# Tuning a minibinder's interface with a YD repeat-containing protein

The target is a YD repeat-containing protein from Pseudomonadota.

Target sequence: MIDDANTIRRYFTTYSGVKLPFKLVSELEAHEIRNRNTFFQGHFDADGVLLGFQKMVYGEVELEHKYTYDADGQLKQAEITDADGEMTSVIIG

Starting binder sequence: DNKIKLSKGERRIMLQYLRQMIIRMKREGISNEEIFEILLQYLRDMNIETDTFEHKIIVIMAIIDNQ

Every structure and binding effect described here is computed, not measured.

## The nonpolar face of helices 2 and 3

Step 1. Under Met61Phe/Ile63Gln, predicted affinity for the target goes up. Both positions lie in the binder's helix 3. Met61 only grazes target Val18, whereas Phe61 rests against it. Binder Ile63 lies against target Val90, while Gln63 just brushes that residue and target Thr88. The aromatic ring may cover Val18 better, but neither substitution is tested alone. Both are carried forward in the running best.

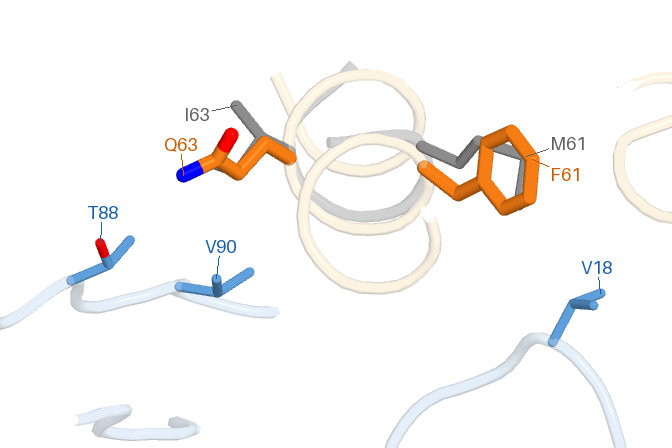
Met61Phe/Ile63Gln beside target Val18, Thr88 and Val90, with old side chains in gray, new ones in orange and target residues in blue. Only one of the repeated predictions is pictured each time, with dashes for its possible hydrogen bonds; the description keeps to bonds found in a majority of the models.

Step 2. For the variant Glu33Ile/Val59Ala, computed affinity is far lower than for the running best. In helix 2, Ile33 keeps little of the glutamate's contact with target Val18. In helix 3, Ala59 hardly reaches target Ile80, where valine sat snugly. Binder Ile58 gains contact with target Leu20, but binder Asn66 loses its hydrogen bond to the backbone of target Gly93. Thinner packing at either substituted site could be responsible, and the pair is dropped.

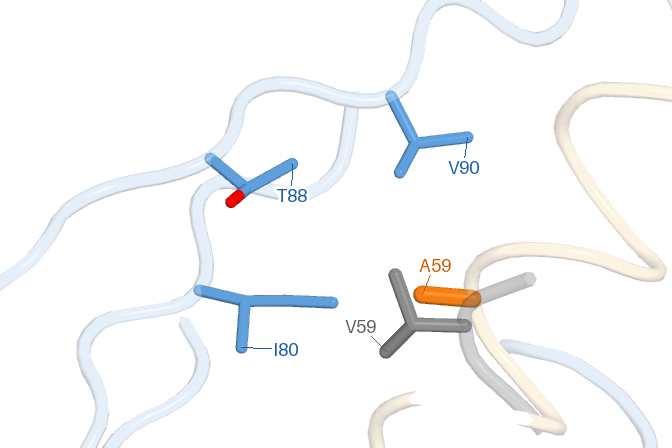
Val59Ala with target Ile80, Thr88 and Val90.

Step 3. Gln63His yields a binder predicted to grip the target about as firmly as the running best. The histidine lies against Thr88 and Val90 on a target strand, hydrogen bonding to Thr88 and the backbone of Ser89. Binder Ala62 also reaches target Val90, while the bond from binder Asn66 to target Gly93 disappears. These changes may cancel, so a richer set of contacts need not mean a better design. Gln63 stays.

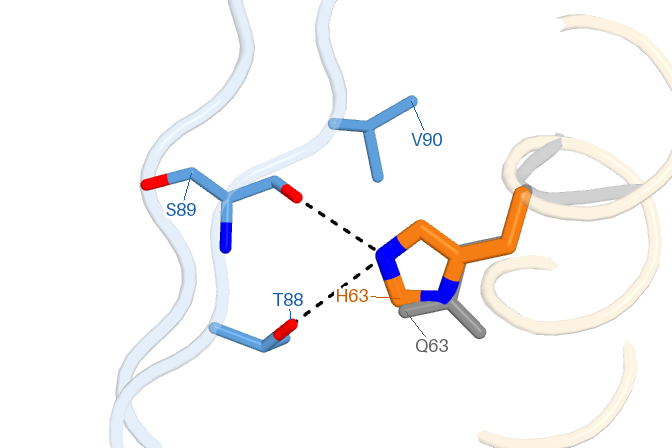
Gln63His alongside target Thr88, Ser89 and Val90.

Step 4. If Phe36Thr/Lys56Arg were made, binding would be expected to suffer greatly. In helix 2, the ring of Phe36 leans on target Val18, which the small, polar threonine scarcely reaches. In helix 3, Arg56 preserves the lysine's salt bridge to target Asp82 and adds packing against it. The contacts point to lost cover over Val18 as the likelier cause, although the pair cannot establish that. Neither substitution is kept.

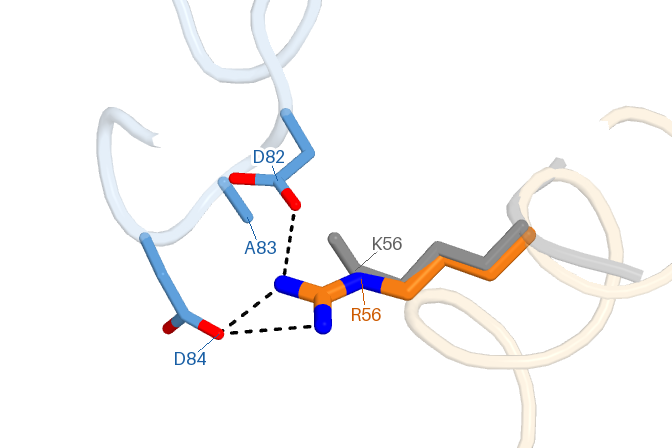
Lys56Arg near target Asp82, Ala83 and Asp84.

Step 5. Modeling suggests that, upon Ile58Ala, the binder loses much of its affinity for the target. Ile58 projects from helix 3 into a patch formed by target Tyr15 and the loop residues Val18, Lys19 and Phe22. With alanine there, the binder cannot be placed reliably on the target, so no new contacts can be described. A methyl group is presumably too small to fill this space. Ile58 is retained.

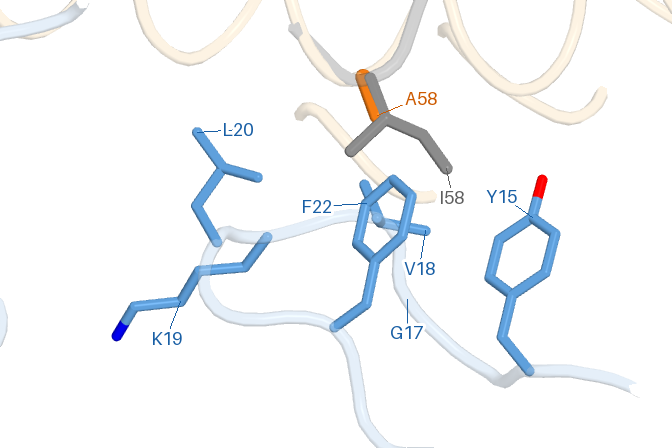
Ile58Ala among target Tyr15, Val18, Lys19, Leu20 and Phe22.

## The start of helix 3

Step 6. Under His55Pro, modeled affinity rises. Histidine and proline both sit against target Phe22 and Leu63, so the contact partners alone do not explain the gain. Proline is compact and nonpolar, and its constrained backbone is often tolerated near the beginning of a helix, which may suit it to this spot. Pro55 joins the running best.

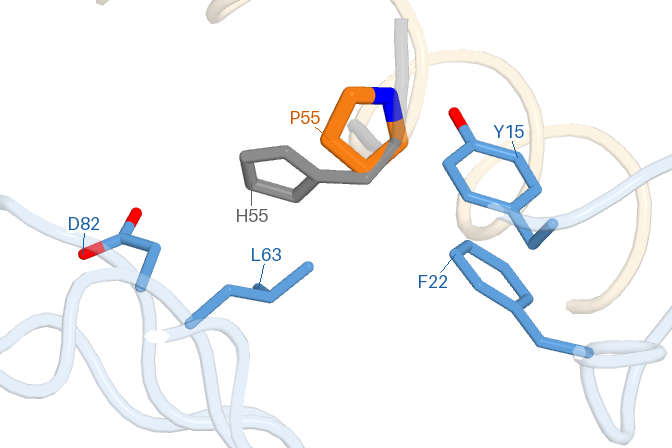
His55Pro with target Tyr15, Phe22, Leu63 and Asp82.

Step 7. The Thr52Ser variant has a predicted affinity similar to that of the running best. Neither side chain makes lasting contact with the target. Serine keeps the hydroxyl and gives up only a methyl group, which the interface apparently does not use. Thr52 remains.

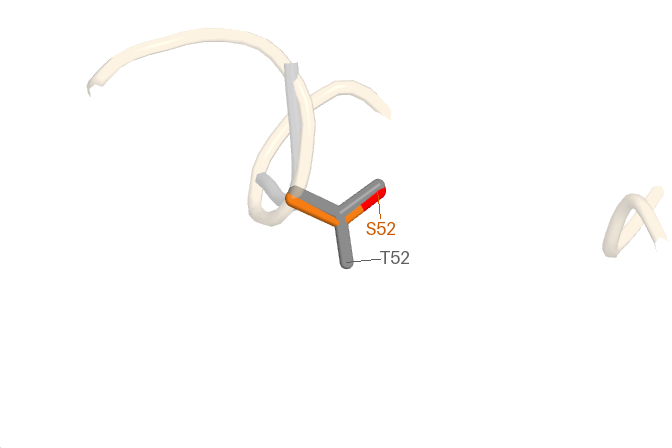
Thr52Ser, with no target residue near enough to be drawn.

## Around the target's Val18 loop and nearby strands

Step 8. Phe36Leu gives a binder expected to hold the target about as tightly as the running best. Leucine takes over the contact from helix 2 to target Val18, and binder Glu54 gains one with target Tyr15. Set beside the threonine of step 4, this suggests that position 36 needs nonpolar reach more than an aromatic ring. Phe36 stays in place.

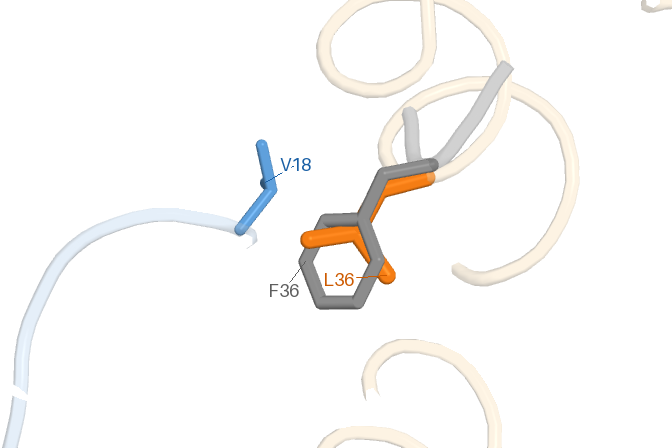
Phe36Leu next to target Val18.

Step 9. If Ile58Met/Ala62Asn were introduced, predicted binding would be severely compromised. In the running best, Ile58 nestles among target Tyr15, Val18, Lys19, Leu20 and Phe22, and binder Ala62, a helical turn away, also meets Leu20. The variant has no dependable bound structure. Flexible methionine may fit less well than branched isoleucine, or asparagine may crowd a nonpolar spot with its polar amide. The effects cannot be separated, and both substitutions are discarded.

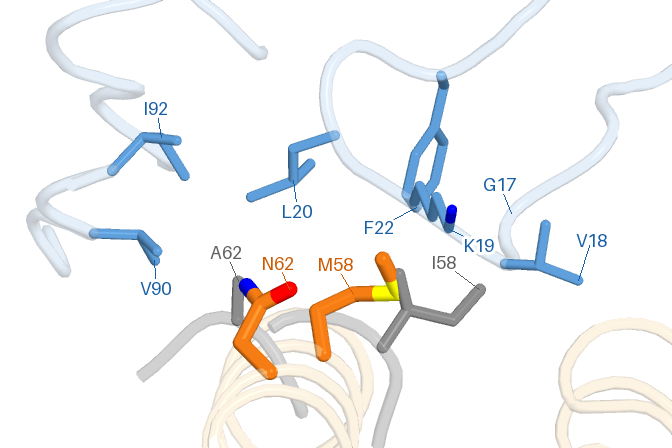
Ile58Met/Ala62Asn with target Val18, Lys19, Leu20, Phe22, Val90 and Ile92.

Step 10. Modeling indicates that, with Ile58Val/Asn66Met, the binder loses a great deal of affinity. Valine, a carbon shorter than isoleucine, keeps the loop contacts but no longer reaches target Tyr15. At the far end of helix 3, Met66 lies against target Ile91 and Ile92 but lacks the asparagine's hydrogen bond to the Gly93 backbone. Either loss could matter, and the running best is unchanged.

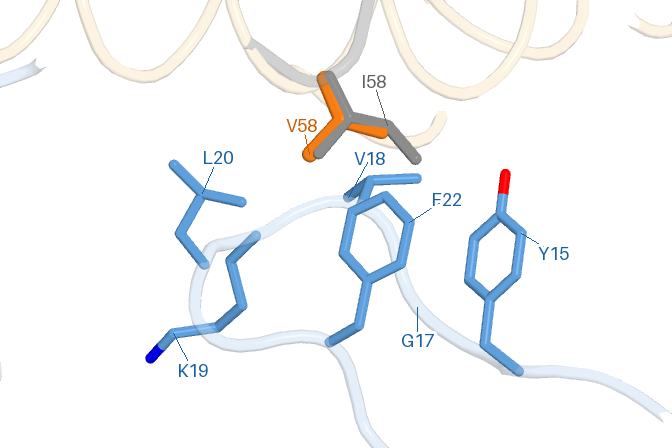
Ile58Val amid target Tyr15, Val18, Lys19, Leu20 and Phe22.

Step 11. Under Val59Ser/Phe61Leu, computed affinity falls sharply. Beforehand, binder Val59 meets target Ile80 and binder Phe61 meets target Val18. Afterward, the binder's placement is too uncertain to read contacts from. A hydroxyl is generally a poor partner for isoleucine, and leucine offers less surface than phenylalanine, so both changes may contribute. Neither is adopted.

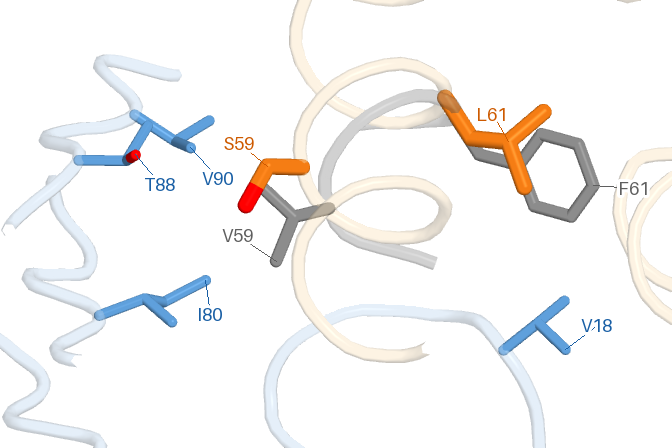
Val59Ser/Phe61Leu with target Val18, Ile80, Thr88 and Val90.

Step 12. For Pro55Met, predicted affinity is much lower than for the running best. Methionine keeps the contacts with target Phe22 and Leu63 and extends to Tyr15, Phe40 and Phe53, while binder Glu54 gains a hydrogen bond to target Tyr15. These additions do not explain the decline. Since proline also outperforms histidine, its compactness or rigidity may matter more here than reach. Pro55 is kept.

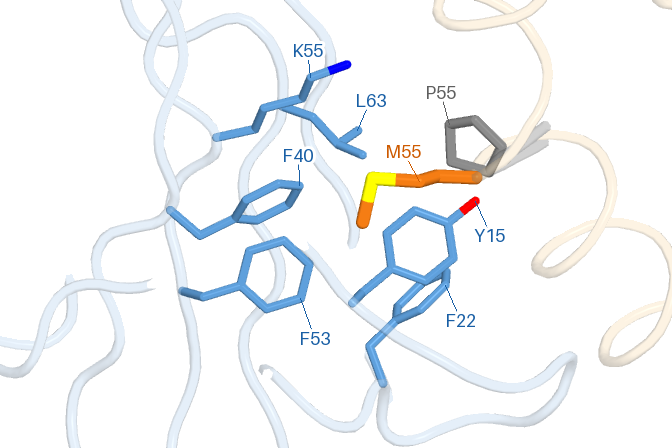
Pro55Met near target Tyr15, Phe22, Phe40, Phe53 and Leu63.

Step 13. Val59Tyr yields a binder modeled to grip the target less firmly than the running best. Tyrosine still meets target Ile80, spreads onto Leu20, Phe22 and His65, and hydrogen bonds to that histidine. Elsewhere, binder Lys8 loses its packing against target Asp84, binder Ala62 leaves target Leu20, and binder Asn66 loses its bond to target Gly93. The large ring may win local contacts by shifting the rest of the binder. Val59 remains.

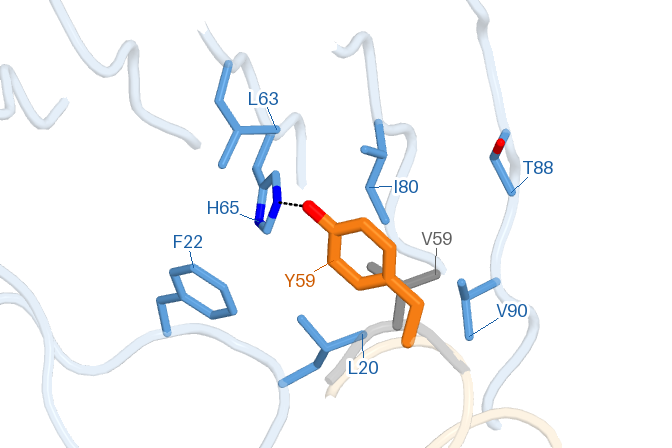
Val59Tyr among target Leu20, Phe22, His65 and Ile80.

Step 14. If Phe61Leu/Asn66His were made, binding would be expected to weaken. Leu61 has no persistent target contact, whereas phenylalanine covers target Val18. His66 stays against target Ile92 but does not reproduce the hydrogen bond to the Gly93 backbone. Each substitution removes an interaction, so either could account for the drop. The pair is set aside.

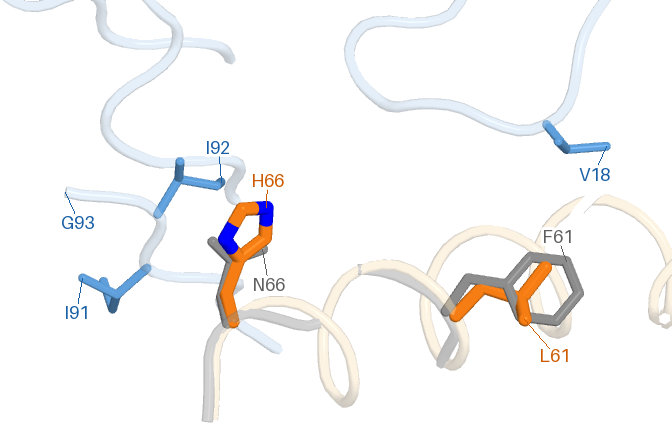
Phe61Leu/Asn66His with target Val18, Ile91, Ile92 and Gly93.

## The target's acidic patch

Step 15. Modeling suggests that, upon Asn32His/Lys56Arg, the binder roughly retains its affinity. Position 32, in helix 2, only skims target Val18 with either residue. Arg56, like the lysine, lies against target Asp82 and forms a salt bridge with it. This apparent tolerance of arginine strengthens the suspicion that Phe36Thr drives the loss in step 4. Neither substitution is carried forward.

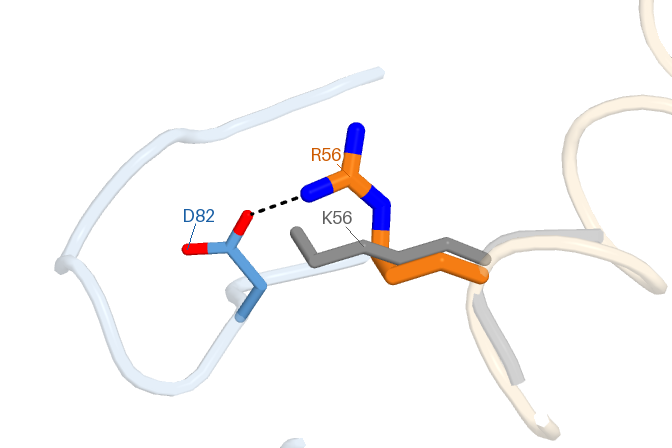
Lys56Arg beside target Asp82.

Step 16. Under Arg12Lys, predicted affinity holds about steady. From helix 1, both arginine and lysine form a salt bridge with target Glu86. Each carries a positive charge on a long side chain, which seems sufficient in this setting. The running best keeps Arg12.

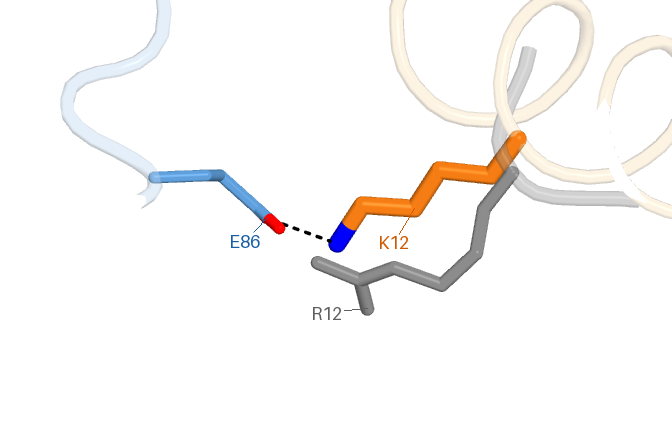
Arg12Lys next to target Glu86.

Step 17. For the variant Lys56Met, computed affinity is higher than for the running best. Methionine in helix 3 still rests against target Asp82 but cannot form a salt bridge. Meanwhile, binder Arg12 trades its salt bridge with target Glu86 for bridges to Asp82 and Asp84, and now lies against Glu86. One reading is that a positive residue at 56, whether lysine or arginine, competes with Arg12 for Asp82, while methionine supplies packing without that competition. Met56 is adopted.

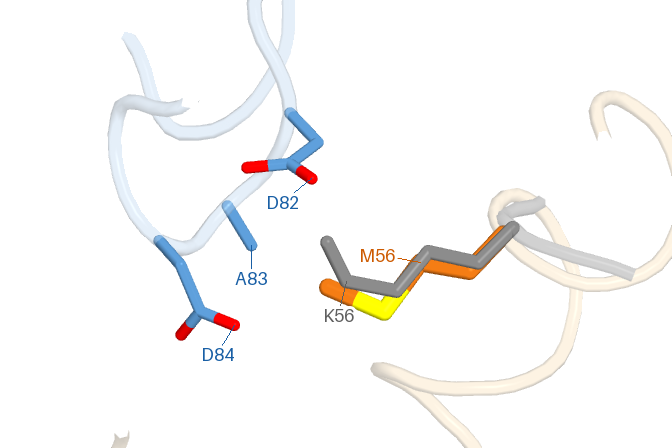
Lys56Met with target Asp82, Ala83 and Asp84.

## The whole interface

The best design overall carries His55Pro/Lys56Met/Met61Phe/Ile63Gln. It is predicted to bind far better than the starting design, and its interface is modeled with confidence.

Final binder sequence: DNKIKLSKGERRIMLQYLRQMIIRMKREGISNEEIFEILLQYLRDMNIETDTFEPMIIVIFAQIDNQ

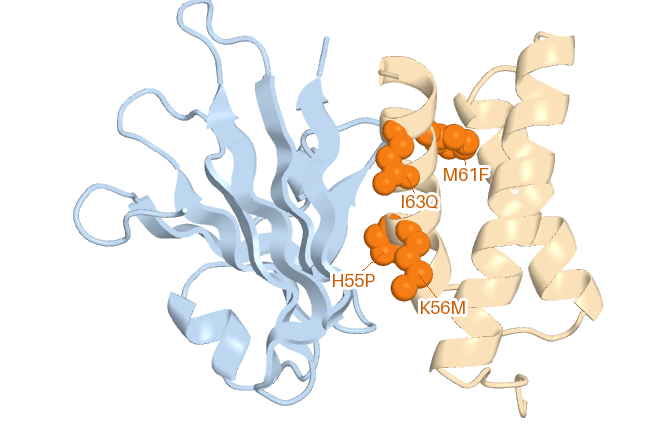
The final complex, with the target in pale blue, the binder in pale orange and side chains that differ from the start as orange spheres.

The predictions favor a closely fitted nonpolar face on helix 3. At its center, binder Ile58 fills the patch around target Tyr15, Val18, Lys19 and Phe22, and every variant that replaces it fares far worse, although only alanine is tested alone. Proline is the preferred residue at binder position 55, against target Phe22 and Leu63. Modest nonpolar side chains appear to suit positions 59 and 62, with valine facing target Ile80 and alanine facing target Leu20. Target Val18 seems to want bulky nonpolar cover, from phenylalanine or leucine at binder position 36 and phenylalanine at 61.

Around that core, the models favor positive charge on helix 1, where Lys8, Arg11 and Arg12 face target Asp82, Asp84 and Glu86, together with neutral methionine at binder position 56. Binder Asn66 looks worth keeping for its hydrogen bond to the target backbone, though it is never changed alone.

The predictions argue against shrinking Ile58 and, on the evidence of paired substitutions, against smaller or more polar residues at 36 and 59. They also discourage adding bulk simply to touch more of the target: methionine at 55 and tyrosine at 59 both widen their contacts yet lower predicted affinity.